The surface that this nanobody covers on its target, an NAD(P)H-binding protein from Cyanophyceae, consists of two helical stretches and the loop residues beside them. It mixes hydrophobic side chains with glutamines and charged groups.

Target sequence: MSIPCHVLVTGATGRTGSIVVQKLQQRPEQFTVRGFARSEQKVQDLFGTTDGFYFGDIRDSQSLEGAIAGCDALVILT

Starting nanobody sequence: DVQLQESGGGLVQAGGSLRLSCAASGSISDFLAMGWWRQAPGKEREFVARIDIFGRTSLADSVKGRFTISIDSAENTLALQMNRLKPEDTAVYYCFAYNEDSYWGQGTQVTVSS

Here is the predicted structure of the unmutated complex.
Amino acid sequence: MSIPCHVLVTGATGRTGSIVVQKLQQRPEQFTVRGFARSEQKVQDLFGTTDGFYFGDIRDSQSLEGAIAGCDALVILT
Amino acid sequence: DVQLQESGGGLVQAGGSLRLSCAASGSISDFLAMGWWRQAPGKEREFVARIDIFGRTSLADSVKGRFTISIDSAENTLALQMNRLKPEDTAVYYCFAYNEDSYWGQGTQVTVSS
């Protein structure tokens, strides 16, 4: 199967989360990465784009519902 | 705490080249990403290029094929090689680094005359 695995990574602007996102981005044929973070500005600063990112508070389940939809795997970082 | 200092800006004819450098006060290997942004008079600051912790690079469409971003580990500097410069590349160029917070240099002026 050649369809990429869709992975959500929370805490995407923290040290661990950003490293996980960047590692997955090295293999776009295997993974499609989606990020979740509080700060749109930090995402823009760190990744140069907000494409593929959702914004909200991880403790608010409504914030996460849209971000989780369609993902095959979750990397939850708090 | 983190200080970034750009150098290498100046006046250049269209079609020419410049190489910008950015020196960091701490180890450059500690940043999750580094890059260059620019701001022309009357315009918003815009993304130019970034390099991530794994060496993967991204460039704005307007500079692809003309600009190259790199890290010189021996000099502890970030560089931007700018070739085939156009008048629309005229701007203040800012060095940028990220490690959970954003750090910016003071900027260096690049002016491209026709």

All structures and effects on binding described here are computed predictions, not laboratory measurements. Residues are numbered sequentially along each chain, not by an antibody convention.

The nanobody starts out using all three binding loops. Its CDR1 lies against target Arg15, Ile19 and Gln22, its CDR2 meets that same helix and target Leu46 and Phe47, and its CDR3 reaches target Thr13, Lys42, Asp45 and Leu46. Every substitution is in the nanobody, and each variant is built on the working design, the best one so far.

What follows from changing Asp52 to Thr in CDR2 and Tyr98 to Arg in CDR3? Predicted binding is greatly reduced. Asp52 rested against target Gln22, while Tyr98 hydrogen-bonded to the backbone of target Thr13 and lay against Lys42 and Leu46. The variant cannot be placed reliably, so its contacts are unknown. Trading an aromatic ring for a positive charge beside a lysine may contribute.

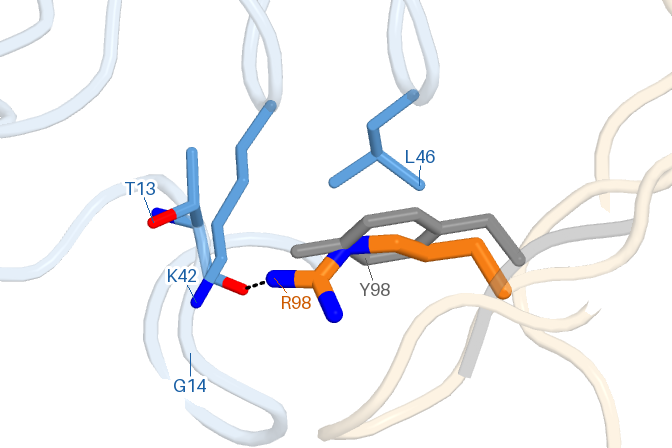
Tyr98 to Arg, with the old side chain gray, the new one orange, and target Thr13, Gly14, Lys42 and Leu46 blue. The close-ups each come from a single predicted structure, whose polar contacts are dashed; the text follows the consensus of the predictions, so the two can differ.

How does the design respond to Arg50 to His in CDR2, with Asp101 to Val and Ser102 to Ala in CDR3? The calculation strongly disfavors it and finds no dependable arrangement. Arg50 hydrogen-bonded to the backbone of target Leu46, Asp101 formed a salt bridge with target Lys42, and Ser102 hydrogen-bonded to target Asp45. Valine and alanine side chains cannot make such polar links, which could explain part of the loss.

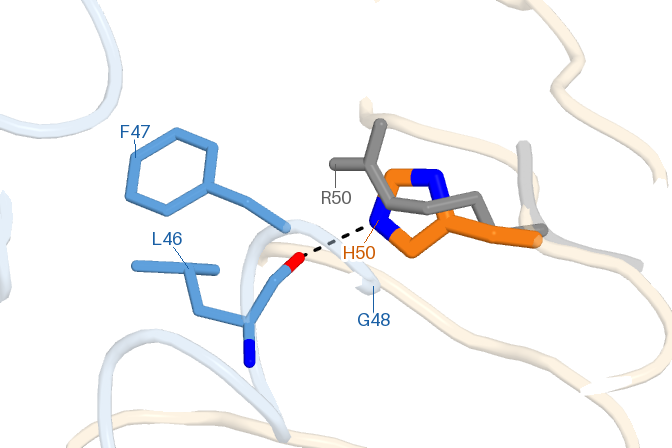
Arg50 to His beside target Leu46, Phe47 and Gly48.

What if Asp52 to Ser and Phe54 to Ser in CDR2 accompany Phe96 to Tyr in CDR3? Predicted binding is reduced, and the nanobody's position becomes uncertain. Phe54 covered target Ile19, Gln22, Lys23 and Gln26, a patch that serine is too small to span. The other substitutions alter residues touching target Gln22 and Asp45, so the cause may be shared.

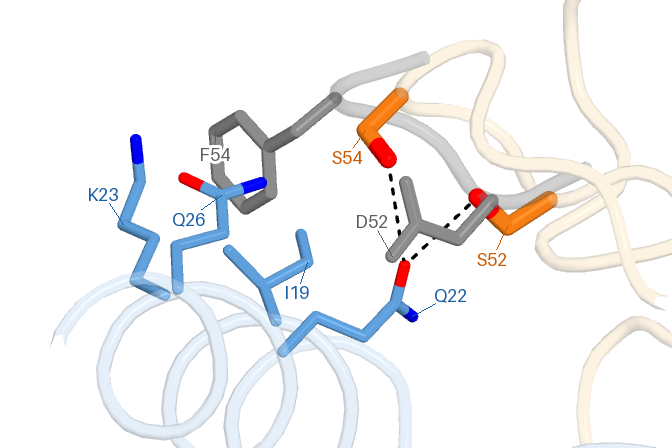
Phe54 to Ser and Asp52 to Ser near target Ile19, Gln22, Lys23 and Gln26.

How do Leu32 to Tyr in CDR1, Glu100 to Asp and Ser102 to Glu fare together? They are heavily disfavored by the calculation, which yields no trustworthy complex. Leu32 nestled against target Arg15 and Ile19, where tyrosine may be too bulky. Glu100 bonded to target Lys42 through its backbone, as aspartate could in principle, but Glu102 would replace a hydrogen bond to target Asp45 with a like charge.

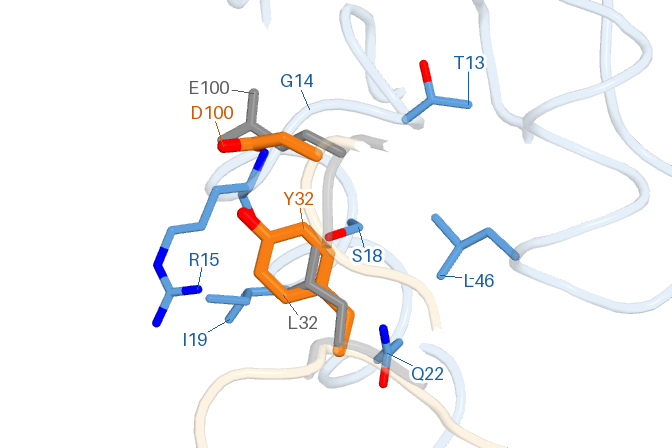
Leu32 to Tyr and Glu100 to Asp, overlaid on the earlier pose, with target Thr13, Arg15, Ile19 and Gln22.

What comes of Ser58 to Thr in CDR2 plus Asn99 to Asp in CDR3? Predicted binding is essentially unchanged, so neither is kept. Position 58 has no stable contact in either form. Asn99 only grazed target Arg15, whereas Asp99 forms a salt bridge with it, and nanobody Arg50 gains packing against target Leu46. The new charge pair may do little more than repay the cost of shedding water.

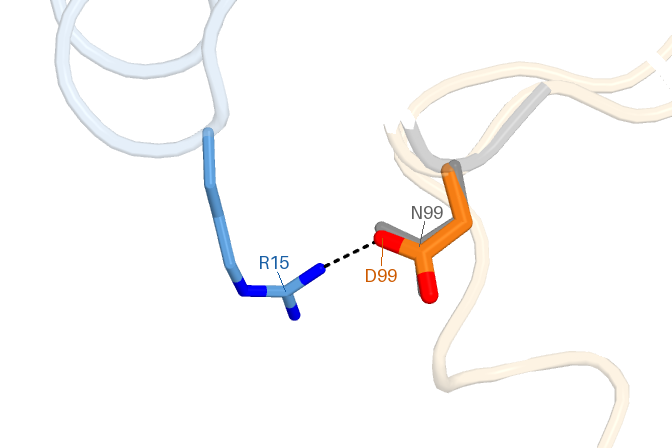
Asn99 to Asp beside target Arg15.

What is the effect of Asp30 to Lys in CDR1, Phe54 to Tyr and Tyr98 to Lys? Predicted binding is sharply reduced, with no reliable placement. Asp30 lay at the edge of target Arg15 and Tyr98 against target Lys42, so both new lysines might meet repulsion. Tyr54 also adds a hydroxyl that the patch around target Ile19 may not accommodate.

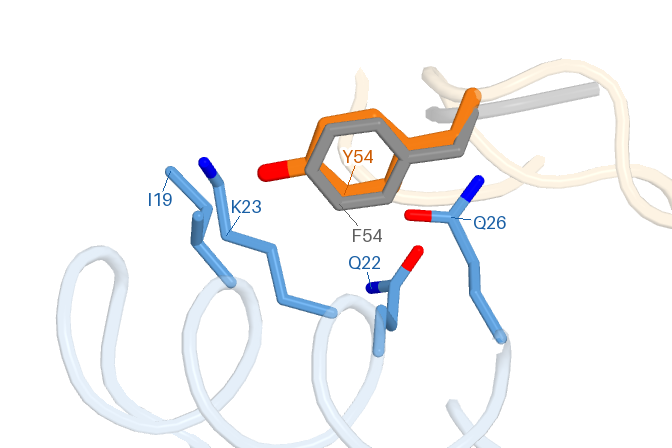
Phe54 to Tyr, overlaid on the earlier pose, with target Ile19, Gln22, Lys23 and Gln26.

How does Phe54 to Trp with Phe96 to Asn compare with the working design? The calculation disfavors it by a wide margin and leaves its contacts unresolved. Tryptophan may be too large for the place Phe54 occupied along target Ile19 to Gln26, while asparagine offers less nonpolar surface where Phe96 met target Asp45. Either could be responsible.

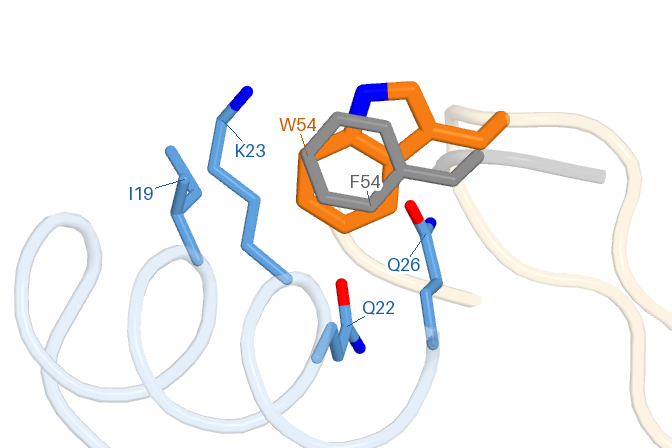
Phe54 to Trp near target Ile19, Gln22, Lys23 and Gln26.

What happens with Ile28 to Val in CDR1 and Arg56 to Val in CDR2? Predicted binding stays about the same, and the working design stands. Position 28 makes no lasting contact. Arg56 brushed target Gln25, while Val56 leans on Gln26, and nanobody Ser102 gains packing against target Asp45. These gains may be offset, since nanobody Phe54 loses target Gln26 and Ile53 loses its backbone hydrogen bond to target Gln22.

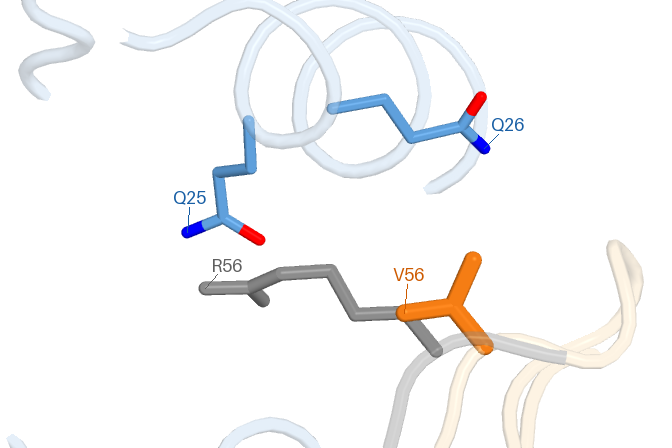
Arg56 to Val beside target Gln25 and Gln26.

What does Ser58 to Thr do when paired with Phe96 to Leu? Predicted binding is greatly improved, and this variant becomes the working design. Thr58 still has no stable contact, and Leu96 rests against target Asp45 as phenylalanine did. The nanobody's framework now joins in, with Trp37 against target Gln44 and its own Phe47 against target Gly48, while Ser102 adds packing against target Asp45. The smaller leucine may let this face settle closer, although neither substitution is tested alone.

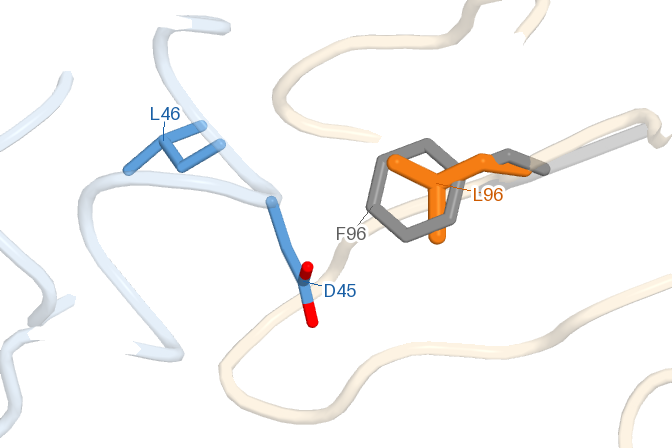
Phe96 to Leu beside target Asp45 and Leu46.

On that background, how do Arg56 to Val and Glu100 to Leu fare? The pair is strongly disfavored by the calculation, and no clear binding geometry emerges. In the working design, Arg56 lies against target Gln25, and Glu100 lies against target Arg15 while its backbone bonds to Lys42. Val56 was tolerated earlier, which hints that removing the negative charge near Arg15 is costly, but the background has since changed.

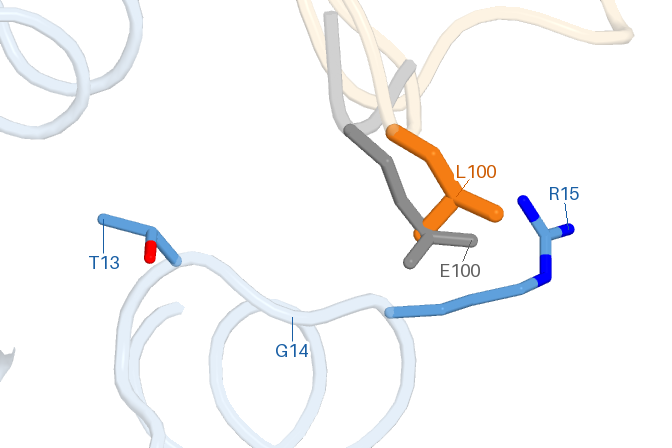
Glu100 to Leu, overlaid on the earlier pose, with target Thr13, Gly14 and Arg15.

What about Leu32 to Gln together with Ser102 to His? Predicted binding is much reduced, and the complex is too uncertain to read. Glutamine puts a polar amide where leucine met target Ile19 and Arg15. Histidine puts a ring where a small hydroxyl bonded to target Asp45. Both could disturb a close fit.

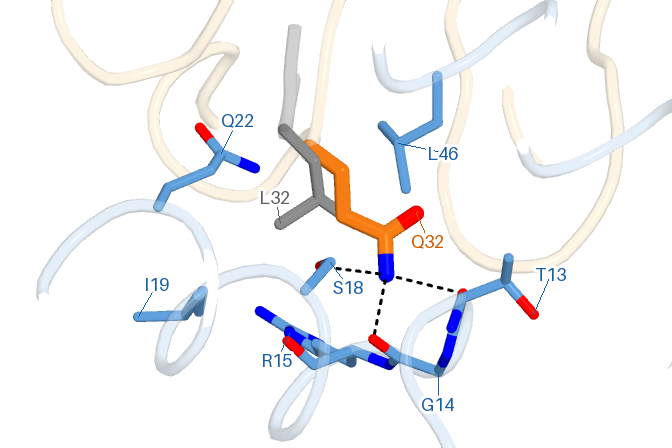
Leu32 to Gln among target residues including Arg15, Ser18, Ile19 and Gln22.

Where do Arg50 to His, Phe54 to Trp and Leu96 to Ile lead? They bring a large reduction in predicted binding, without a credible placement. The old residues met target Leu46 and Phe47, the patch around Ile19, and Asp45, respectively. His50 and Trp54 each appeared in an earlier disfavored variant, but never alone, and isoleucine's different branching could also matter.

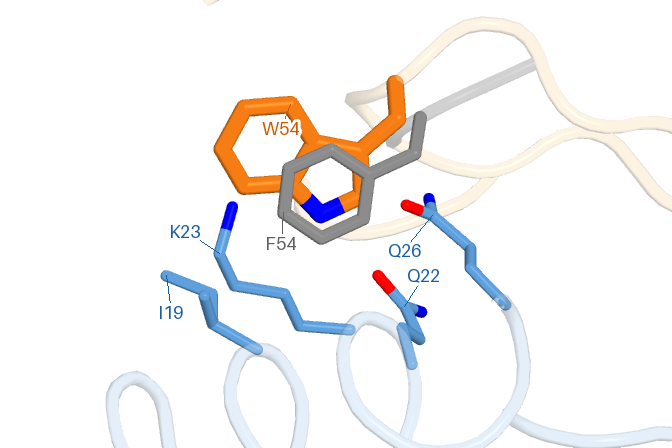
Phe54 to Trp with target Ile19, Gln22, Lys23 and Gln26.

What results from Phe31 to Met in CDR1, Asp52 to Gly and Asn99 to Asp? The calculation favors this variant, and all three are carried forward. Position 31 has no persistent contact before or after, and Gly52 gives up most of the contact with target Gln22. Asp99 turns a hydrogen bond with target Arg15 into a salt bridge, and nanobody Leu32 gains contact with target Ser18. That bridge brought no net gain earlier, so the benefit may depend on the accompanying substitutions or the new background.

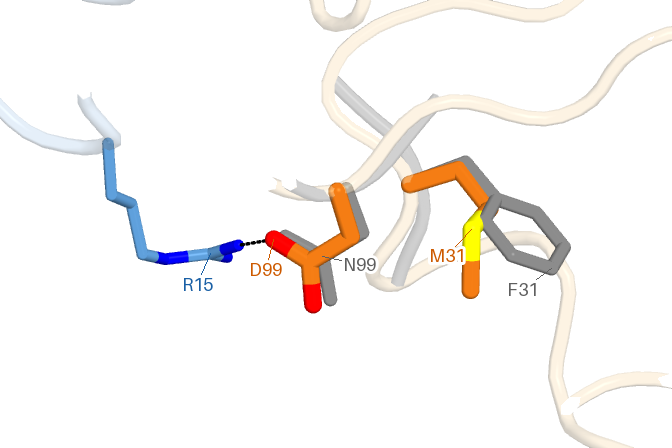
Asn99 to Asp and Phe31 to Met, shown with target Arg15.

How does the design take Asp30 to Ser with Asp101 to Glu? There is no appreciable change in predicted binding, and the variant is set aside. Position 30 now bonds to target Arg15 through its backbone, a link that serine preserves. Asp101 only skims target Lys42 in the working design, and the longer glutamate restores a salt bridge, yet the pair gives no net advantage.

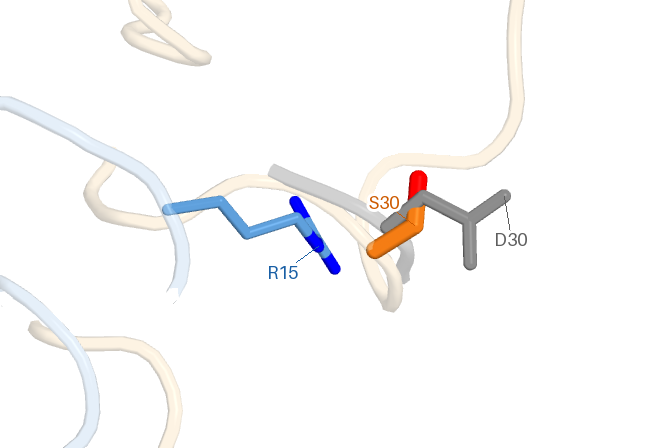
Asp30 to Ser beside target Arg15.

And if Asp101 to Glu comes with Arg50 to Val? Predicted binding is improved, and both enter the working design. Glu101 again bridges to target Lys42. Val50 stays against target Phe47 but gives up arginine's hydrogen bond and packing with Leu46, and nanobody Leu32 loses target Ser18. A compact hydrophobic side chain may suit the neighboring ring better than a charged one. The preceding variant points toward Val50, though the two substitutions may act together.

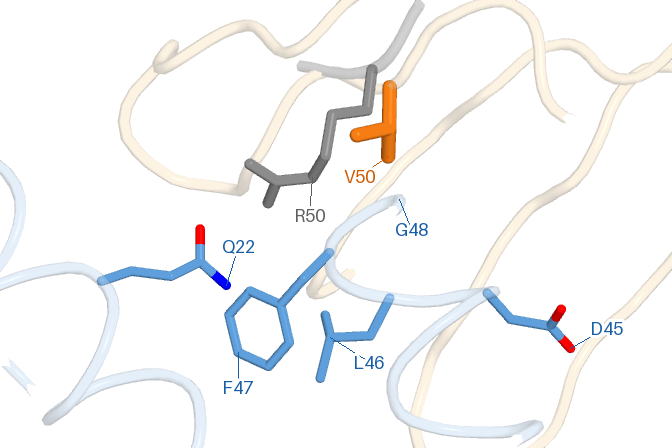
Arg50 to Val with target Gln22, Asp45, Leu46, Phe47 and Gly48.

What do Ile53 to Gln, Arg56 to Gln and Glu101 to Gln do as a set? They reduce predicted binding. In CDR2, Gln53 keeps the backbone hydrogen bond to target Gln22, and position 56 moves from target Gln25 to touch and hydrogen-bond with Gln22. Neutral Gln101 loses the salt bridge to target Lys42 and finds no stable partner. That loss plausibly contributes, although the bridge did not guarantee a gain earlier.

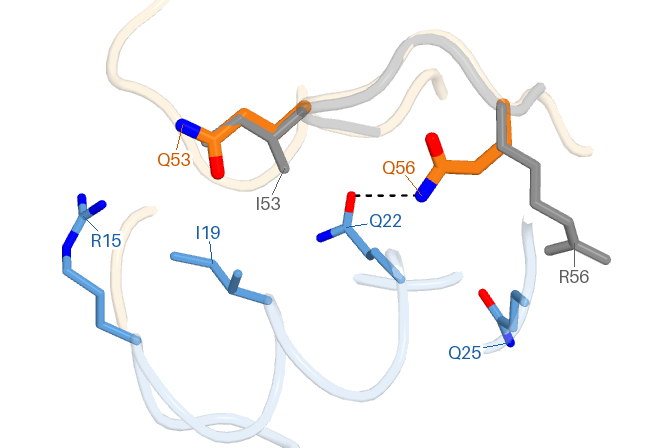
Ile53 to Gln and Arg56 to Gln with target Arg15, Ile19, Gln22 and Gln25.

How does Leu32 to Val fare alongside Glu100 to Tyr? This variant is disfavored by the calculation. Val32 retains leucine's contacts with target Arg15, Ile19 and Gln22, and nanobody Ile53 gains packing against Gln22. Tyr100 keeps target Gly14 and the backbone bond to Lys42 but loses Arg15. The missing negative charge near that arginine, or a looser fit of the shorter valine, could explain the decline.

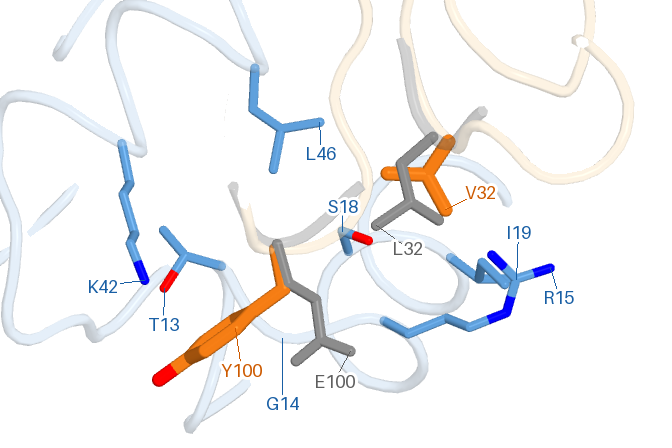
Leu32 to Val and Glu100 to Tyr among target residues including Gly14, Arg15, Ile19 and Lys42.

The best design overall carries Phe31 to Met, Arg50 to Val, Asp52 to Gly, Ser58 to Thr, Phe96 to Leu, Asn99 to Asp and Asp101 to Glu. Its predicted binding is greatly improved over the start, and its interface is modelled with confidence.

Final nanobody sequence: DVQLQESGGGLVQAGGSLRLSCAASGSISDMLAMGWWRQAPGKEREFVAVIGIFGRTTLADSVKGRFTISIDSAENTLALQMNRLKPEDTAVYYCLAYDEESYWGQGTQVTVSS

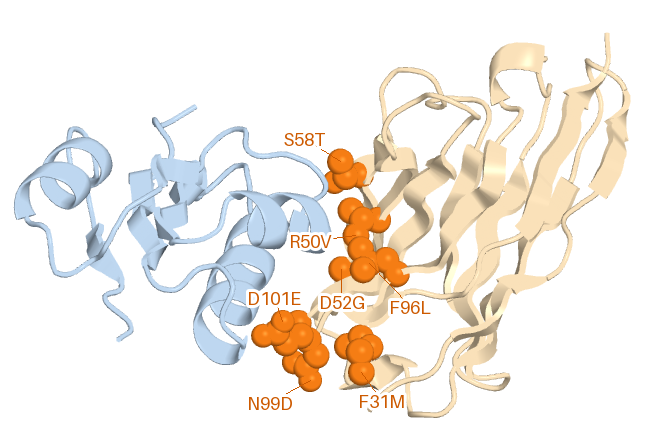
The whole final complex, with the target pale blue, the nanobody pale orange and the side chains that differ from the start as orange spheres.

Against this target, the predictions favor hydrophobic side chains of fitting size: Leu32 against target Arg15 and Ile19, Phe54 along the helix from Ile19 to Gln26, Val50 against target Phe47, and Leu96 against target Asp45, with the framework making contact nearby. They also favor an acidic CDR3, whose Asp99 and Glu100 meet target Arg15 and whose Glu101 meets target Lys42. Nanobody Tyr98 supplies a ring against target Lys42 and Leu46 and a hydrogen bond to Thr13, while the small Ser102 bonds to target Asp45.

Because the substitutions came in groups, the cautions are inferences. The predictions favor leaving nanobody Leu32 and Phe54 in place, even over similar residues, and avoiding histidine at 50, positive charge at 98, uncharged residues at 100 or 101, and replacement of Ser102. They reward a new salt bridge only in some combinations, so charge pairing is best judged together with the packing around it.